# Editing a minibinder against a Planctomycetia peptidase M48 domain-containing protein

The target was a peptidase M48 domain-containing protein from Planctomycetia.

Target sequence: MPESAPFPISSEEQRNRLLRIRRLAKTLGFEGLVEYRHVVSNSGGAQYGIGSTSDQDLLVVFAEAFERDADPDDFSLEAILAHERGHQLIVWHSKLSRILARGIELVSEEILASLIGSLIVEREQDRRDLYHKALYEAVAHGIDSTHAIRLLHDLRLLLEKAL

Starting binder sequence: KEKNLLLYFKLLLKRYRGTKIFKEFLEEFDYEEKDFDILIDGDDDDEVDISEFTKEQIEFLLKAARRFIFFLRVNQ

In silico complex, binder last:
């Protein structure tokens, strides 16, 4: 069952949302299928995945992404999608996957996805928002804030070289 | 490309073994933990050598990898 019902939108608005998602995904370099589902999800507004029966990756965007985008104090749609593109890059780029495999840095995939996202977005505000999200995730994993800042600095240098 | 996805899957298996979400994944798709031993039994380096895998083994592992990646995204 869906988590909750979002505000109704016209068929034209639903089409406009899908077109905007497709444009942003293309700009971010996402490779795969893009879907819009007008429901609320606890995924933060978008989800990257790969289908069990398809050769194509899938990006699903939910109504929540547009609600967040409309709030100037929340993540923009581009930032939300850039985080998911970060997941895609980790899956298919062996250098990025190996950063996770090191384990020494106490690095979660969520931290890396946000940090990669911060390197690929165009707007400075989106870059700051994604970096701050990565920092928050590191602190939530028990890394003290001073160590987390140094860790993210070192990780960003590694990611810049891998990308 | 198959090697990259299997490398990522190997990482996930090592990271999530023993967790509740991994047990739930196994139950959801009727897998057993030993089904993935061929991929994770070896050196703990960050490499995957698929040259000795049969086509059927590769297809099984790729399908399981896609399922686990999707399962993690839906259940977090």
């Amino acid at each position: 069952m869906p988590e909750s019902a979002p505000f109704p939108i016209s068929s034209e608005e639903q089409r406009n949302r899908l077109l905007r998602i497709r444009r942003l995904a293309k700009t971010l370099g996402f490779e795969g299928l893009v879907e819009y589902r007008h429901v609320v999800s606890n995924s933060g507004g978008a989800q990257y995945g790969i289908g069990s029966t398809s050769d194509q990756d899938l990006l699903v965007v939910f109504a929540e992404a547009f609600e967040r985008d409309a709030d100037p104090d929340d993540f923009s749609l581009e930032a939300i999608l850039a985080h998911e593109r970060g997941h895609q890059l980790i899956v298919w780029h062996s250098k990025l996957s190996r950063i996770l495999a090191r384990g020494i840095e106490l690095v979660s995939e969520e931290i890396l996805a946000s940090l990669i996202g911060s390197l690929i977005v165009e707007r400075e505000q989106d870059r700051r928002d994604l970096y701050h999200k990565a920092l928050y995730e590191a602190v939530a994993h028990g890394i003290d804030s001073t160590h987390a800042i140094r860790l993210l600095h070192d990780l960003r240098l590694l990611l810049e070289k891998a990308l | 490309k198959e090697k990259n996805l299997l490398l990522y899957f190997k990482l996930l298996l090592k990271r999530y073994r023993g967790t509740k979400i991994f047990k739930e994944f196994l139950e959801e798709f009727d897998y057993e933990e030993k089904d993935f031993d061929i991929l994770i039994d070896g050196d703990d380096d960050d490499e995957v050598d698929i040259s000795e895998f049969t086509k059927e083994q590769i297809e099984f592992l790729l399908k399981a990898a896609r399922r686990f990646i999707f399962f993690l995204r839906v259940n977090q």

All structures and binding outcomes here were predicted by computer, and none was measured.

## Step 1: R73→W

Introducing R73→W brought a decline in predicted binding. In the binder's fourth helix, R73 had formed a salt bridge with target E109 and hydrogen bonds with target Q47 and H87. Tryptophan could not be placed reliably, but its bulky, neutral ring probably suited this polar site poorly. R73 was retained.

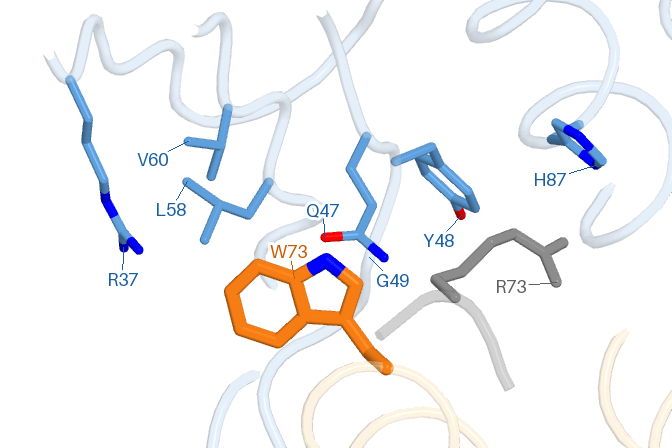
R73→W near target Q47, Y48 and H87, with the old side chain in gray, the new one in orange and target residues in blue. Only one of the repeated predictions is pictured each time, with dashes for its possible hydrogen bonds; the text follows the consensus of the predictions, so the two can differ.

## Step 2: N4→Q

The N4→Q variant was predicted to bind better than the parent sequence. In the binder's first helix, asparagine had rested against target W92 and hydrogen-bonded to its backbone. Glutamine, one methylene longer, still lay against W92 but also reached target S94 and hydrogen-bonded to S97 and the V91 backbone. That extra reach plausibly explained the gain, and the edit was carried forward.

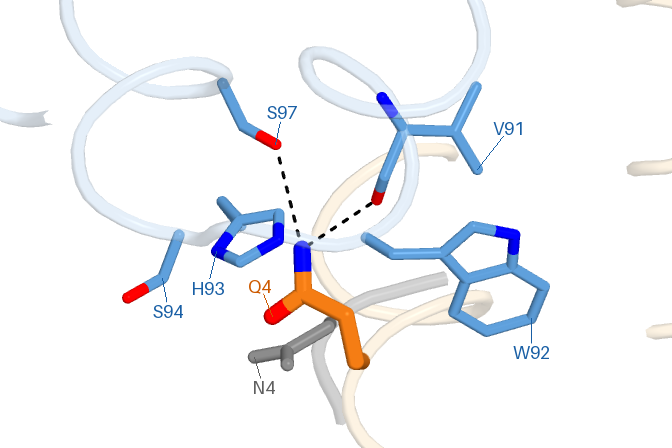
N4→Q beside target V91, W92, S94 and S97.

## Step 3: D37→Q

Carrying D37→Q, the binder was expected to bind about as well as the parent sequence. Neither side chain at this third-helix position made lasting contact with the target, and a new contact between binder Q4 and target V91 brought no evident benefit. The edit was not kept.

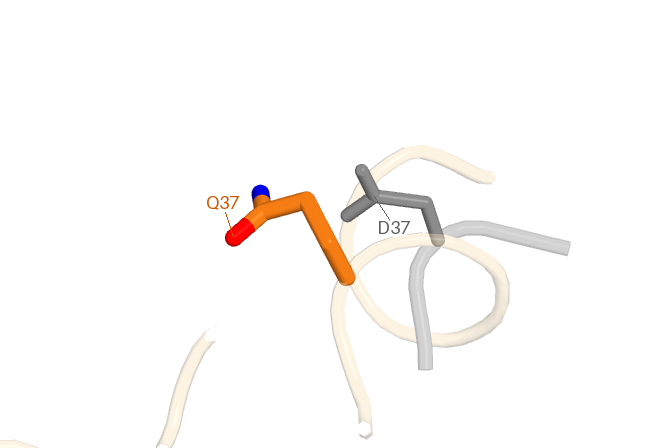
D37→Q, with no target residue close enough to be drawn.

## Step 4: L11→R

L11→R loosened the binder's modelled hold on the target. The first-helix leucine had lain against target S97 and A101. Arginine added hydrogen bonds to target S94 and S97, but brought its positive charge close to target R98, while binder Q4 lost its own bond to S97. Repulsion and competition may have outweighed the additions, which included a salt bridge from binder D46 to R98. L11 stayed.

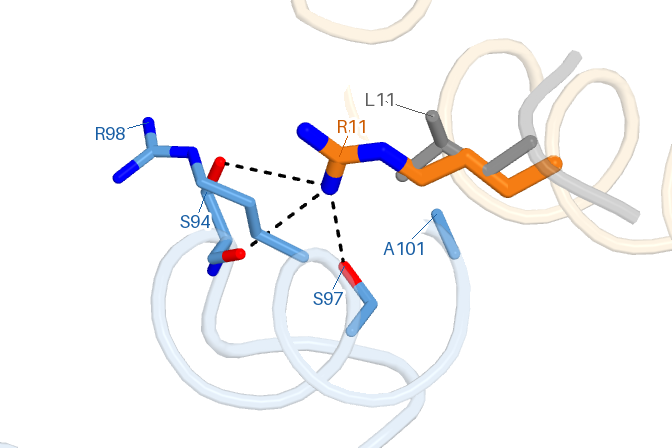
L11→R among target S94, S97, R98 and A101.

## Step 5: E47→K

Introducing E47→K produced no real shift in predicted binding. This binder loop glutamate had formed a salt bridge with target R98, whereas lysine found no stable partner. The bridge therefore seemed dispensable, as solvent-exposed ion pairs often are. The parent sequence was unchanged.

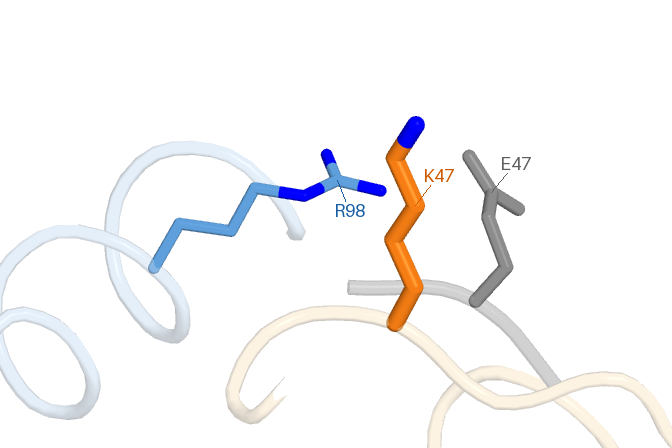
E47→K near target R98.

## Step 6: L5→Q

The L5→Q variant was a far worse binder than the parent sequence in the prediction. In the binder's first helix, L5 had nestled against target I50 and W92. The glutamine variant gave no trustworthy structure, but a polar amide was probably a poor partner for those hydrophobic side chains. The edit was dropped.

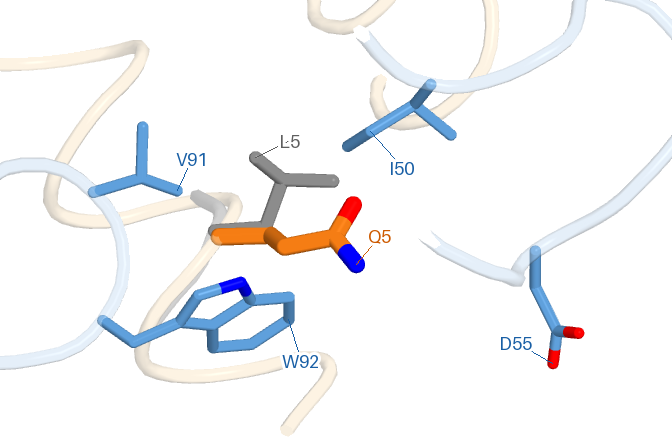
L5→Q beside target I50, V91 and W92.

## Step 7: Q76→N

With Q76→N, predicted binding was much like that of the parent sequence. The binder's C-terminal glutamine had touched and hydrogen-bonded to target E110, and the shorter asparagine did not sustain either interaction. This contact at the chain's end apparently contributed little. Q76 remained.

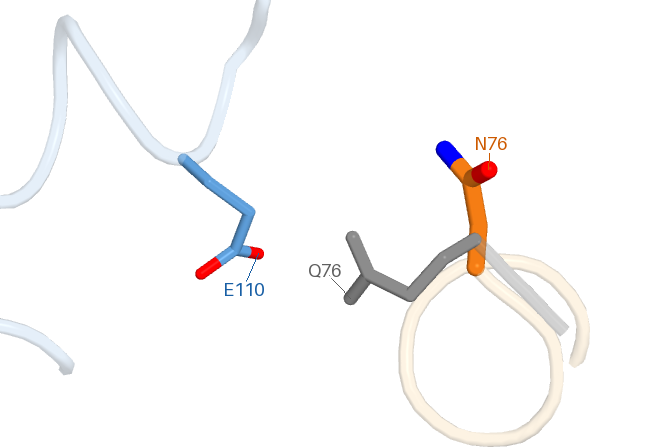
Q76→N near target E110.

## Step 8: R15→E

R15→E left the computed hold on the target much looser. From the binder's first helix, R15 had touched target I104 and hydrogen-bonded to the backbone of I104 and V107. The glutamate variant's placement was uncertain. A carboxylate cannot donate hydrogen bonds and tends to repel backbone carbonyl oxygens, which may explain the loss. The edit was discarded.

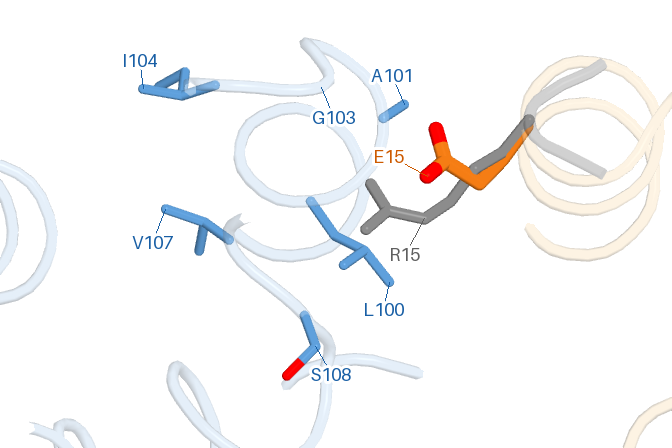
R15→E beside target L100, G103, I104 and V107.

## Step 9: L5→T

Introducing L5→T caused a steep decline in predicted binding, again without a dependable structure. Threonine is shorter and more polar than leucine and presumably covered target I50 and W92 poorly. Together with the glutamine result, this suggested that binder position 5 needed a sizeable hydrophobic side chain. L5 was retained.

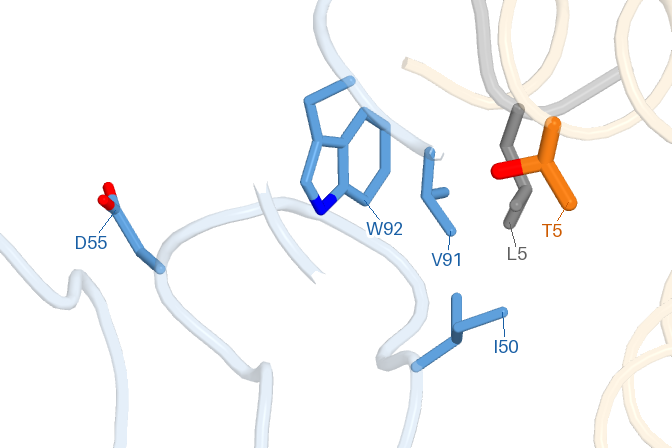
L5→T beside target I50, V91 and W92.

## Step 10: Q4→L

The Q4→L variant was predicted to bind worse than the parent sequence. Leucine still touched target W92, but lost glutamine's contact with target S94 and its hydrogen bonds to V91 and S97. A new salt bridge between binder D46 and target R98 did not compensate. The site appeared to reward a polar tip as well as length, and Q4 stayed.

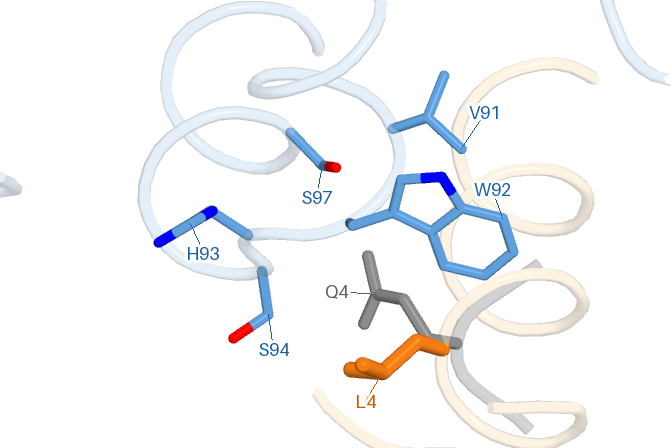
Q4→L beside target V91, W92, S94 and S97.

## Step 11: R15→K/T19→S

Carrying R15→K/T19→S, the binder was expected to bind more strongly than the parent sequence. Lysine preserved the positive charge and the hydrogen bond to the target V107 backbone, while trading arginine's packing and backbone bond at target I104 for the same at L100. Binder loop position 19 had no lasting target contact as threonine or serine. The contacts made lysine the likelier contributor, but neither edit was tested alone. Both were carried forward.

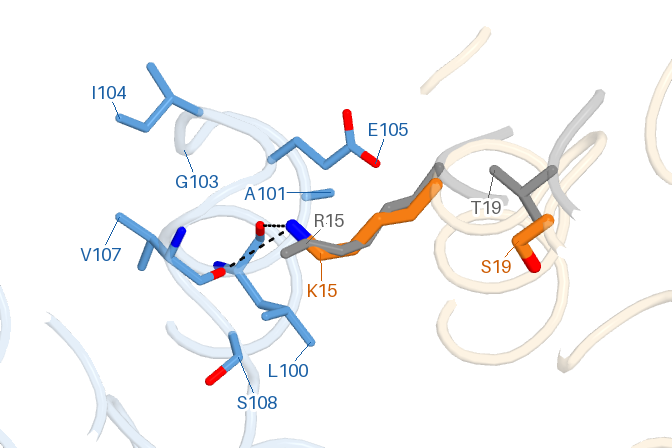
R15→K/T19→S, shown with target L100, I104 and V107.

## Step 12: K15→R/R73→Q

K15→R/R73→Q loosened the predicted hold on the target. Arginine at binder position 15 bonded to the backbone of target L100, I104, E105 and V107, but gave up lysine's packing against L100. Glutamine at position 73 still touched target H87, without the hydrogen bond to it or the salt bridge to E109. Binder R66 also lost its salt bridge to target D55, although binder Y8 and I69 gained packing. The decline could not be assigned to either edit, and neither was kept.

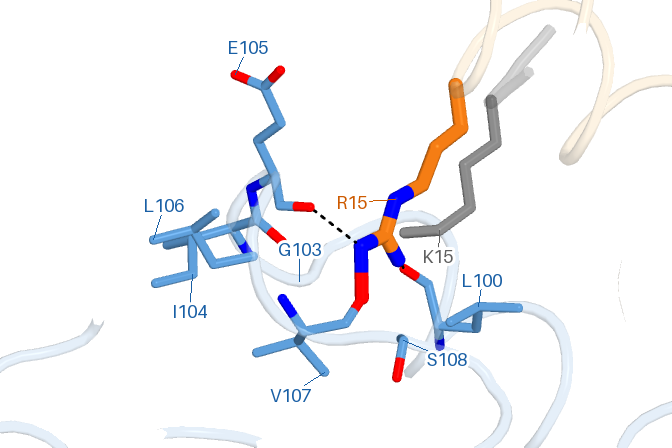
K15→R beside target L100, I104, E105 and V107.

## Step 13: I69→S

Introducing I69→S gave a large improvement in predicted binding. In the binder's fourth helix, isoleucine had pressed against target V91, whereas serine only grazed target I50 and E109. Binder E2 and R66 gained contacts with target T53 and S52, respectively. Lost were the contact of binder Y8 with target I90, the salt bridge from R66 to target D55, and the hydrogen bond from R73 to target H87.

These changes did not readily explain so large a gain. Possibly the smaller side chain relieved crowding and let the helices settle differently. The edit joined the parent sequence.

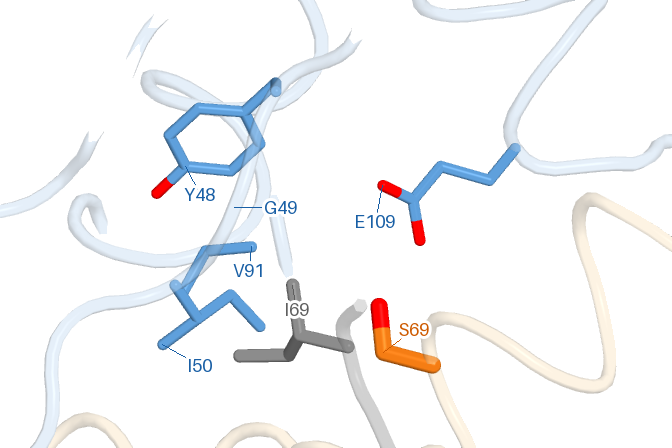
I69→S near target I50, V91 and E109.

## Step 14: E2→D

The E2→D variant was modelled to bind about as well as the parent sequence. Near the start of the binder's first helix, glutamate had leaned against target T53, and the shorter aspartate hydrogen-bonded to it instead. Either acid seemed adequate, and E2 remained.

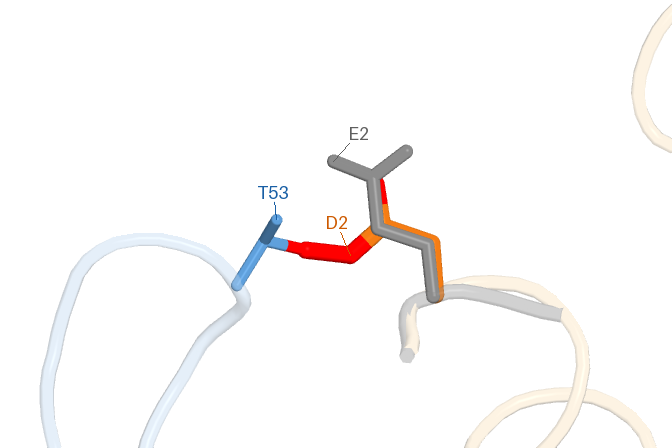
E2→D beside target T53.

## Step 15: Q4→N/F70→M

With Q4→N/F70→M, the binder was expected to be weaker than the parent sequence. Asparagine returned to touching and bonding only target W92, giving up V91, S94 and S97. In the fourth helix, methionine lay against target Q47 as phenylalanine had, and binder Y8 gained packing against target I90 and E109. Step 2 pointed to the shorter amide as a likely cause, though methionine may have contributed. Both edits were dropped.

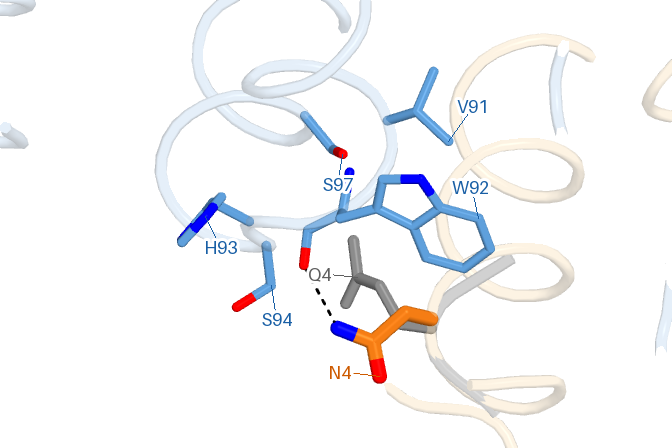
Q4→N beside target V91, W92, S94 and S97.

## Step 16: E2→M/Y8→L

E2→M/Y8→L left the modelled hold looser than that of the parent sequence. In the binder's first helix, methionine only brushed target T53. Leucine kept tyrosine's contact with target V91 but, lacking a hydroxyl, lost the hydrogen bond to target E109. Binder K15 also lost its packing on target L100 and its bond to the G103 backbone, while binder L12 and Q76 gained contacts. The missing hydroxyl was a plausible cause, but its effect was not isolated. Neither edit was kept.

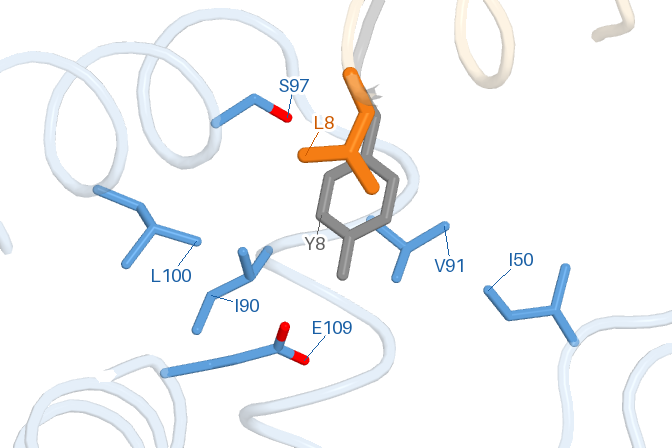
Y8→L near target I90, V91 and E109.

## The resulting design

The best design came from step 13 and carried N4→Q/R15→K/T19→S/I69→S. It was predicted to bind far better than the starting binder, with a confidently modelled interface.

Final binder sequence: KEKQLLLYFKLLLKKYRGSKIFKEFLEEFDYEEKDFDILIDGDDDDEVDISEFTKEQIEFLLKAARRFSFFLRVNQ

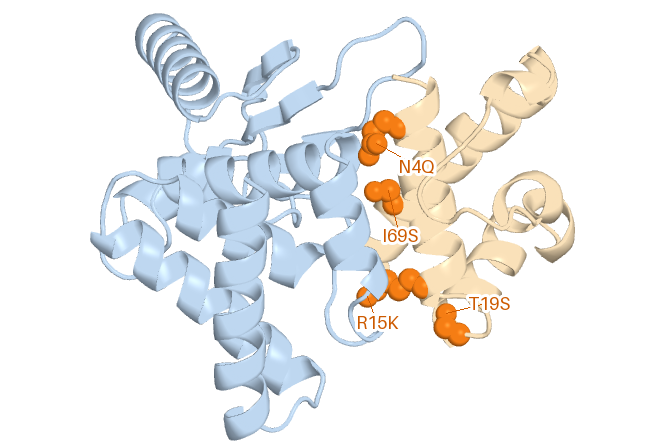
The whole final complex, with the target in pale blue, the binder in pale orange and side chains that differ from the start as orange spheres.

## What this target wants from a binder

The predictions favored an interface carried by the binder's first and fourth helices. On the first, they favored glutamine at position 4 to reach target V91 and S97, and hydrophobic leucine at 5 against target I50 and W92. Uncharged leucine suited position 11, near target R98 and A101. Position 15 appeared to need a positive hydrogen-bond donor for the target backbone between L100 and V107, with lysine in the best design. Tyrosine at 8, bonding to target E109, was supported only by a paired edit.

On the fourth helix, the predictions favored small serine over isoleucine at 69, and arginine at 73 beside target Y48 and H87. Binder positions 37, 47 and 76 tolerated the replacements tried, and position 2 accepted either acid.

The edits most strongly disfavored were polar residues at binder position 5 and a negative charge at 15. The predictions also argued against asparagine or leucine at 4, arginine at 11 and tryptophan at 73.